The target was a polyketide cyclase/dehydrase from Asticcacaulis.

Target sequence: MALKVEKRIGIQTPVDTVYEILQDIEGWVQWSPIHKEAKGKLGFGAPVRFMEHYEGLGDWEINGFVSDWSPLSHIHIGVPKKFYEGSLIRFYELNILSDTACDFAIGAQFSGFLSEREGKKYRSYLREGFAKFAEALKAKAEGTI

Starting antibody Fv, numbered sequentially along each chain: VH: QVQLVQSGAEVKKPGSSVKVSCKASGGLFRKHPTSWVRQAPGQGLEWMGWILAALGMTNYAQKFQGRVIITADESSNTAYMELNSLKSEDTAVYYCAKTIKKTIPGEYGNTLRITEIWGQGTMVTVSS VL: DIVLTQTPLSLPVSLGDQASISCRSSQSLVNYNGNSNLHWYLQKPGQSPKLLIYKVSNRESGVPDRFSGSGSGTDFTLKISRVEAEDLGVYFCSQDHTPLTTTFGAGTKLELK

All structures and binding outcomes described here came from computation, not from experiment.

The first round combined VH K31Y and VL T98Q. VH Lys31, in CDR-H1, had formed a salt bridge with target Asp16, rested against Ile96 and hydrogen-bonded to the Asp99 backbone, while VL Thr98, in CDR-L3, had grazed target Phe44. Predicted binding rose, and the double mutant became the baseline. VH Tyr31 lay against target Val15, Asp16, Leu72 and Ile96, and VL Gln98 met target Phe44 more fully. VL Pro99 gained contact with target Trp69, while VL Leu100 lost Pro71. An aromatic ring may have suited the largely nonpolar patch better than lysine, although neither mutation was tested alone.

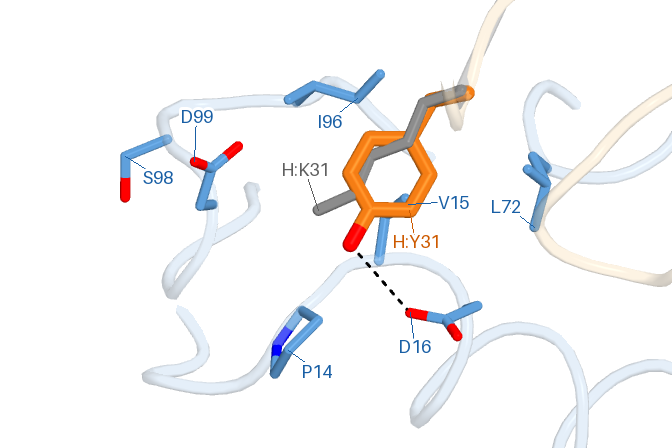
VH K31Y near target Val15, Asp16, Leu72 and Ile96, with the old side chain in gray, the new one in orange and target residues in blue. These views use one predicted model apiece and draw its polar contacts as dashes; only those that persist from model to model count as bonds in the text.

Round 2 paired VH P105Y in CDR-H3 with VL N33Y in CDR-L1. The proline had made no lasting target contact, and the asparagine had only brushed target Ile89. Under these mutations, modelled affinity hardly moved, and the baseline was kept. VH Tyr105 also found no steady partner. VL Tyr33 hydrogen-bonded to target Ser67 and His76 and lay against Asp68, His76 and Ile89. Elsewhere, VH Lys101 gained a salt bridge with target Glu93. The contacts did not explain the lack of benefit.

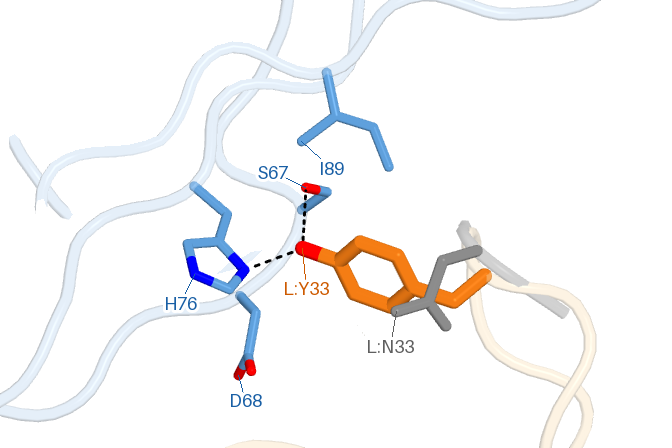
VL N33Y with target Ser67, Asp68, His76 and Ile89.

Round 3 tested VL N33Y alone, again replacing the asparagine at the edge of target Ile89. Modelled in complex, the variant seemed no different as a binder and was not retained. The tyrosine again met target Asp68, His76 and Ile89 and hydrogen-bonded to His76. VL Leu100 regained target Pro71, while VH Lys101 lost its packing against target Ser73. Extra contact at VL position 33 apparently added little.

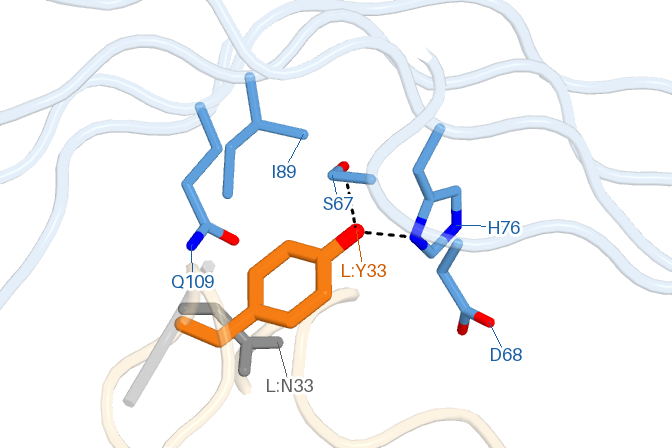
VL N33Y alone, beside target Asp68, His76 and Ile89.

Round 4 introduced VH T111K and VL H97L. VH Thr111, in CDR-H3, had contacted and hydrogen-bonded to target His74 and Glu93, and VL His97 had skimmed target Phe44. Upon mutation, the complex was predicted to form less readily, and both changes were discarded. VL Leu97 settled against target Phe44. VH Lys111 formed a salt bridge with target Glu93, but gave up His74 and approached the like charge of Arg8. Repulsion and the lost hydrogen bond may have outweighed the salt bridge, though a cost from the VL mutation could not be excluded.

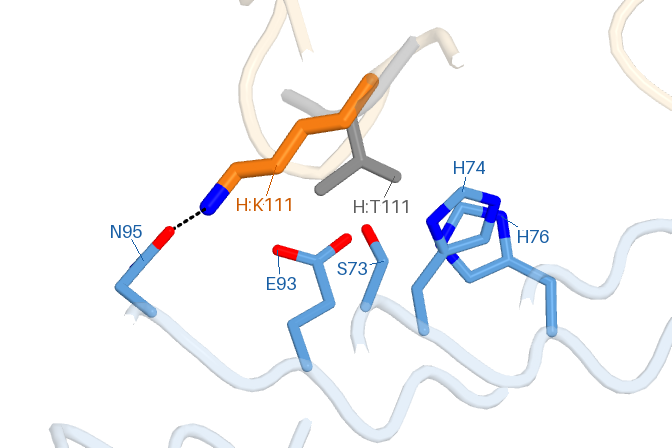
VH T111K with target His74, His76, Glu93 and Asn95.

Round 5 combined VH A54F and VH T111V. VH Ala54, in CDR-H2, had lightly touched target Asp16 and Leu72, and VH Thr111 had bonded to target His74 and Glu93. With this pair, computed affinity fell sharply, and the baseline stood. VH Val111 touched target His74 and His76 but had no hydroxyl for hydrogen bonding. VH Phe54 lay against target Asp16, Glu20 and Leu72, while neighbouring VH Leu55 exchanged target Tyr19 and Leu72 for Pro71. VL Pro99 also lost target Trp69. The missing hydroxyl, displacement of the leucine by the bulky ring, or both could have been responsible.

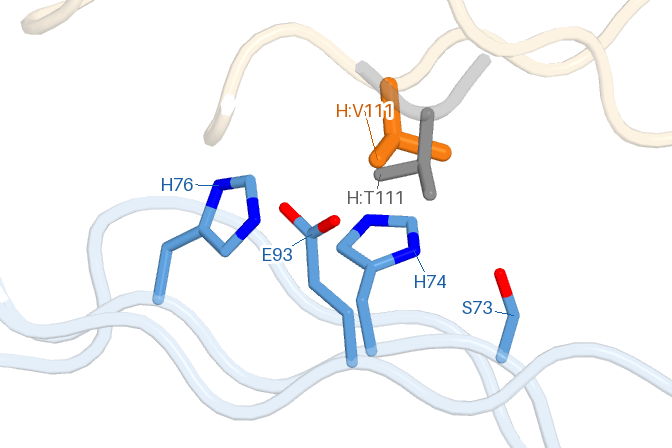
VH T111V with target Ser73, His74, His76 and Glu93.

Round 6 tried VH G109T, at a CDR-H3 glycine that had made only glancing contact with target His76, Phe91 and Glu93. Binding rose according to the model, and the mutation entered the baseline. VH Thr109 nestled against target Ile89, Phe91 and Gln109 and hydrogen-bonded to that glutamine, while VH Lys101 gained a salt bridge with target Glu93. Threonine probably suited this mixed strand surface by offering both a methyl group and a hydroxyl, and it may also have stiffened the loop.

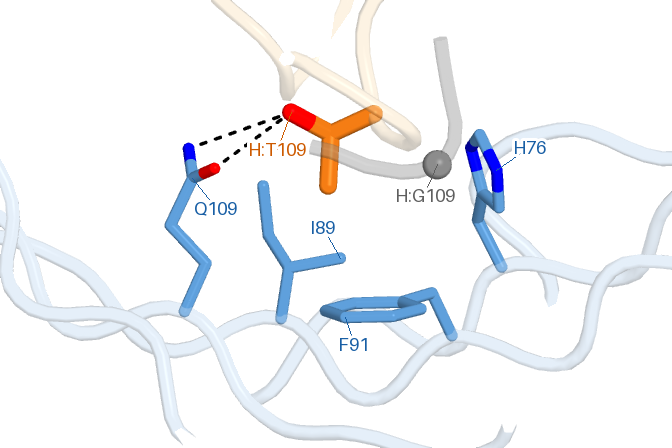
VH G109T with target His76, Ile89, Phe91 and Gln109, the earlier binder superposed on the new pose.

Round 7 made VH R30F, replacing a CDR-H1 arginine that had formed a salt bridge with target Asp16. Under this mutation, predicted affinity moved downward, so the arginine was kept. VH Phe30 made no persistent target contact. VH Tyr31 lost a hydrogen bond to target Asp16, VH Thr109 lost target Phe91, and VL Leu100 lost target Trp69. New contacts elsewhere with target Ser73 and Ser98 evidently did not compensate. The likeliest cost was the removal of a charge pair that the ring could not replace.

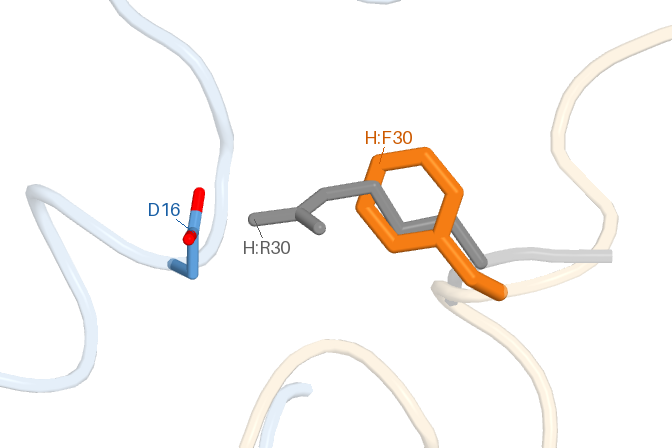
VH R30F with target Asp16.

Round 8 examined VH T103F, at a CDR-H3 threonine with no stable target contact. The modelled variant appeared to bind about as well as the baseline and was set aside. The phenylalanine only just reached target Glu93, presumably burying too little surface to matter.

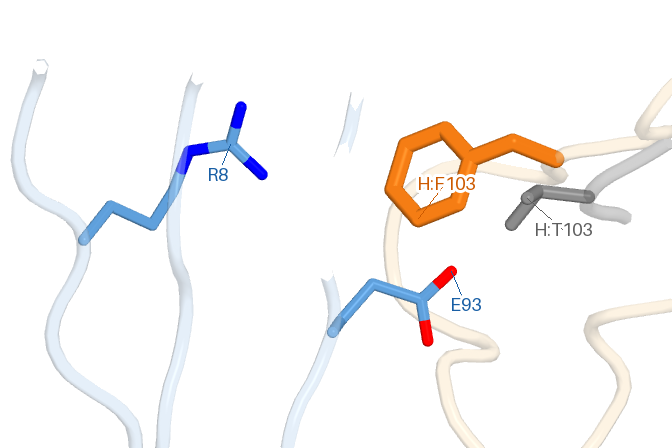
VH T103F with target Arg8 and Glu93.

Round 9 tested VH P105Y by itself, the proline still having no steady partner on the target. Upon this mutation, the complex was expected to form about as readily as before, and the baseline was unchanged. The tyrosine likewise failed to engage, suggesting that this loop arrangement held the position clear of the target.

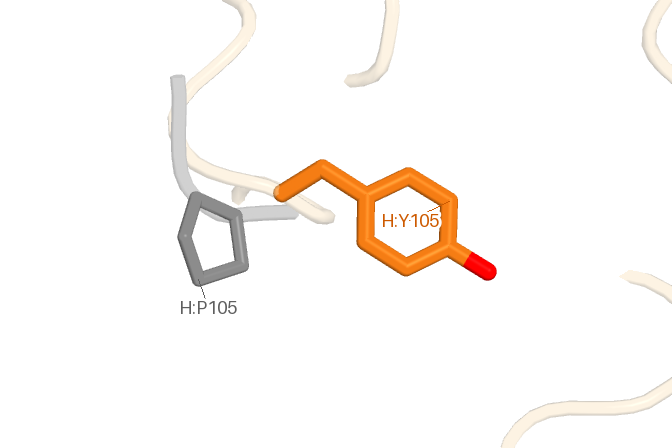
VH P105Y, with no target residue near enough to be drawn.

Round 10 combined VH Y108D and VL N33F. VH Tyr108 had lain across target Glu6, Phe91, Glu93 and Ala105 and hydrogen-bonded to Arg8, while VL Asn33 had rested on target Ile89. With these mutations, predicted affinity fell, and neither was carried forward. VH Asp108 merely grazed target Gln109, and VL Phe33 met target His76 and Ile89. VH Thr109 left target Ile89 and gained Lys4 and His76, and the salt bridge from VH Lys101 to target Glu93 disappeared. Losing the tyrosine's broad contact without an adequate substitute was a plausible cause, since another aromatic residue had been tolerated at VL position 33, but the mutations were not separated.

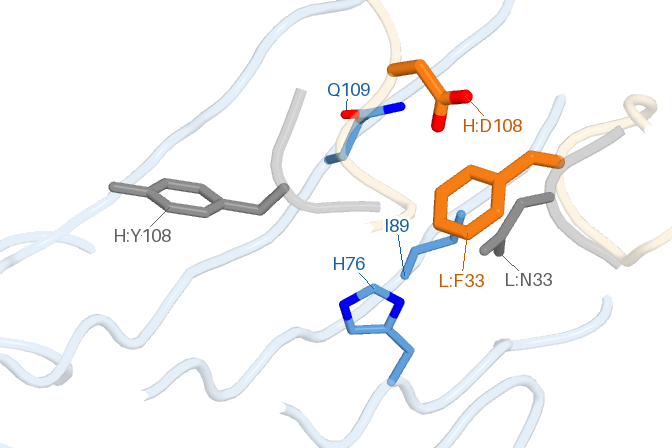
VH Y108D and VL N33F with target His76, Ile89 and Gln109, the earlier binder superposed on the new pose.

Round 11 tried VH L112M with VL Y32H. VH Leu112 had brushed target His74. VL Tyr32, in CDR-L1, had sat among target Phe65, Ser67, Gly78, Ser87 and Ile89, hydrogen-bonding to the Val79 backbone. Modelled binding dropped steeply, and the pair was rejected. VH Met112 touched the target as lightly as the leucine had. VL His32 kept target Phe65, Ser67 and Gly78 but lost Ser87, Ile89 and the backbone bond. This suggested, without isolating the effect, that the site needed the reach and hydroxyl of tyrosine.

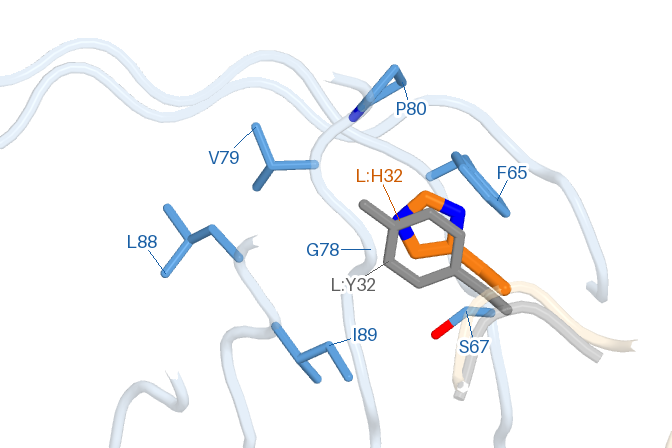
VL Y32H with target Phe65, Ser67, Gly78, Val79 and Ile89.

Round 12 brought together VH P105Y and VH Y108D. VH Pro105 had lacked steady contact, whereas VH Tyr108 had covered target Glu6, Phe91, Glu93 and Ala105 and bonded to Arg8. Upon the double mutation, the complex was predicted to form more readily, and this variant became the baseline. The pose shifted, and VH Tyr105 now lay against target Arg8 and Ala105 and hydrogen-bonded to Asp103. VH Asp108 only skirted target Ala2, Leu3, Lys4 and Gln109. VH Lys101 traded target Ser73 for a hydrogen bond to Ser70, VH Leu28 gained target Asp99, and VH Ala54 closed on target Asp16, to which VH Tyr31 no longer hydrogen-bonded.

Because VH P105Y alone had been neutral, the mutations appeared to cooperate. Removing one tyrosine probably let the other occupy part of the vacated surface, a replacement that had been unavailable in round 10.

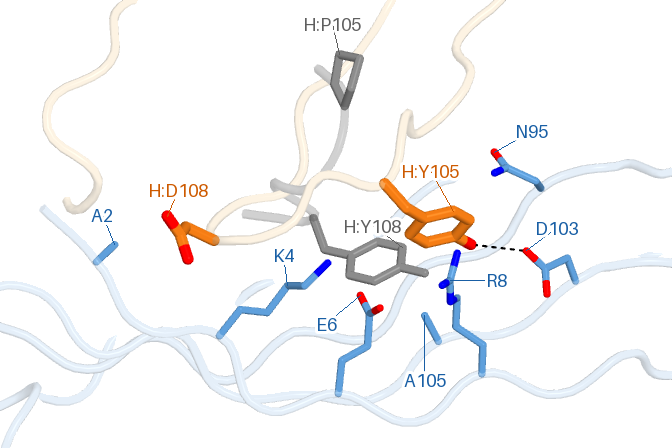
VH P105Y and Y108D with target Lys4, Glu6, Arg8, Asp103 and Ala105, the earlier binder superposed on the new pose.

Round 13 made VH Y31F, removing the hydroxyl from a ring that had contacted target Val15, Asp16, Leu72 and Ile96. In the modelled complex, the variant seemed neither stronger nor weaker, and tyrosine was retained. VH Phe31 preserved those contacts and added target Pro14, implying that the ring mattered more than its hydroxyl.

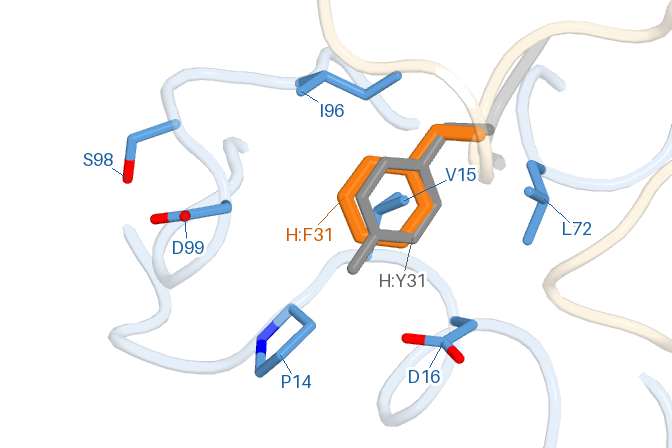
VH Y31F with target Pro14, Val15, Asp16, Leu72 and Ile96.

Round 14 paired the reversion VH Y105P with VL P99G. VH Tyr105 had engaged target Arg8, Asp103 and Ala105, and VL Pro99 had rested against target Phe44. With these mutations, computed affinity fell, and the baseline was kept. VH Pro105 had no lasting contact, and VL Gly99 scarcely reached target Phe44. The pose shifted again: VH Lys101 left target Ser70 for the Ser73 and Leu94 backbones, and the VH Thr103 backbone lost its hydrogen bond to target Asn95. The result fitted a need for tyrosine at VH position 105 once position 108 lacked one, although the smaller, more flexible glycine may also have contributed.

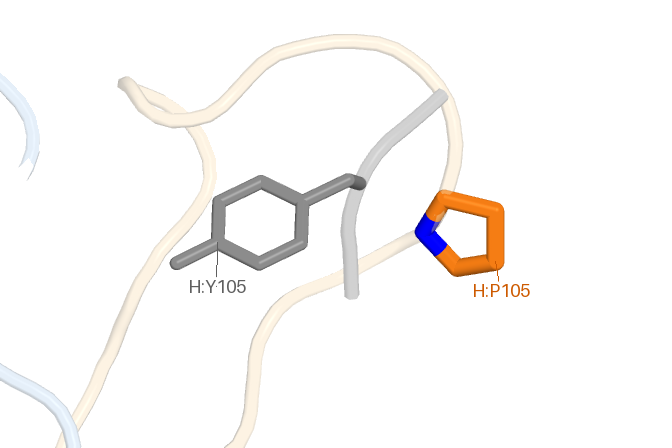
VH Y105P, with the earlier binder superposed on the new pose and no target residue near enough to be drawn.

Round 15 tried VH Y31W, enlarging the ring that had lain against target Val15, Asp16, Leu72 and Ile96. Predicted binding dropped markedly, and the mutation was discarded. VH Trp31 kept target Asp16 and Leu72 but left Val15 and Ile96 for Tyr19, Glu20 and Pro71, hydrogen-bonding to Glu20. VH Leu28 also lost target Asp99. The indole was probably too large for the site that had accepted tyrosine and phenylalanine, and turned toward a surface already served by CDR-H2.

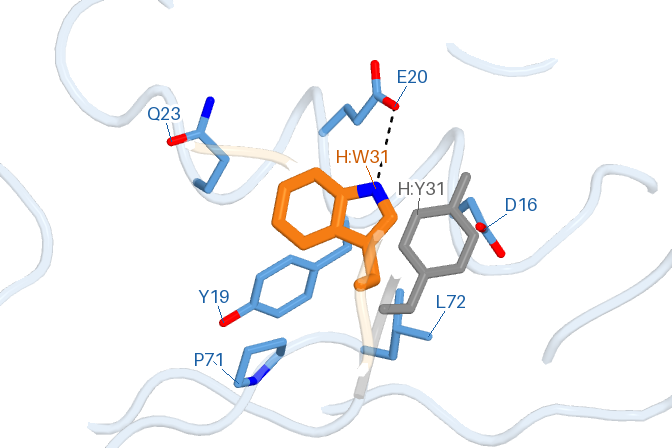
VH Y31W with target Asp16, Tyr19, Glu20, Pro71 and Leu72, the earlier binder superposed on the new pose.

The best design was that of round 12, carrying VH K31Y, P105Y, Y108D and G109T together with VL T98Q. It was predicted to bind far better than the starting antibody, and its interface was modelled with confidence.

Final sequence: VH: QVQLVQSGAEVKKPGSSVKVSCKASGGLFRYHPTSWVRQAPGQGLEWMGWILAALGMTNYAQKFQGRVIITADESSNTAYMELNSLKSEDTAVYYCAKTIKKTIYGEDTNTLRITEIWGQGTMVTVSS VL: DIVLTQTPLSLPVSLGDQASISCRSSQSLVNYNGNSNLHWYLQKPGQSPKLLIYKVSNRESGVPDRFSGSGSGTDFTLKISRVEAEDLGVYFCSQDHQPLTTTFGAGTKLELK

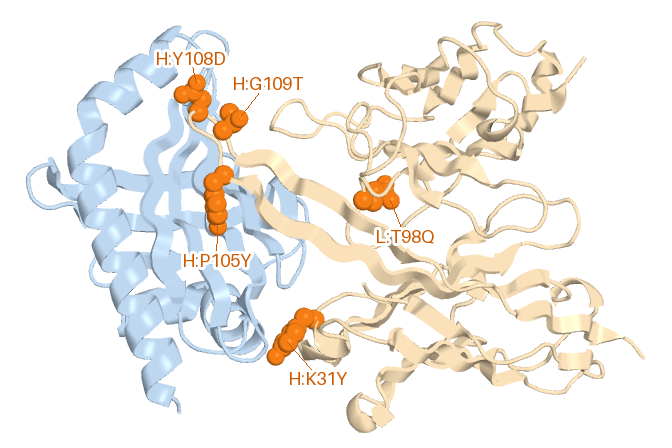
The whole final complex, with the target in pale blue, the binder in pale orange and side chains that differ from the start as orange spheres.

Overall, the predictions favored a positive charge at VH position 30 opposite target Asp16, and tyrosine or phenylalanine at VH position 31 against target Val15, Leu72 and Ile96. Nonpolar VH Leu52, Leu55 and Met57 and VL Pro99 and Leu100 covered target Tyr19, Phe44, Trp69, Pro71 and Leu72, though of these binder residues only the proline was varied. Along the target's strands, the models favored threonine over glycine at VH position 109, and a CDR-H3 tyrosine beside target Arg8 and Ala105, best supplied by VH Tyr105 in combination with VH Asp108. Paired mutations also argued, less directly, for keeping VL Tyr32 within reach of the target Val79 backbone, a small residue at VH position 54 and threonine at VH position 111. The changes to avoid were tryptophan at VH position 31, loss of the VH Arg30 salt bridge, and leaving both VH positions 105 and 108 without a tyrosine. Adding aromatic bulk at VL position 33 or VH position 103 brought no predicted gain.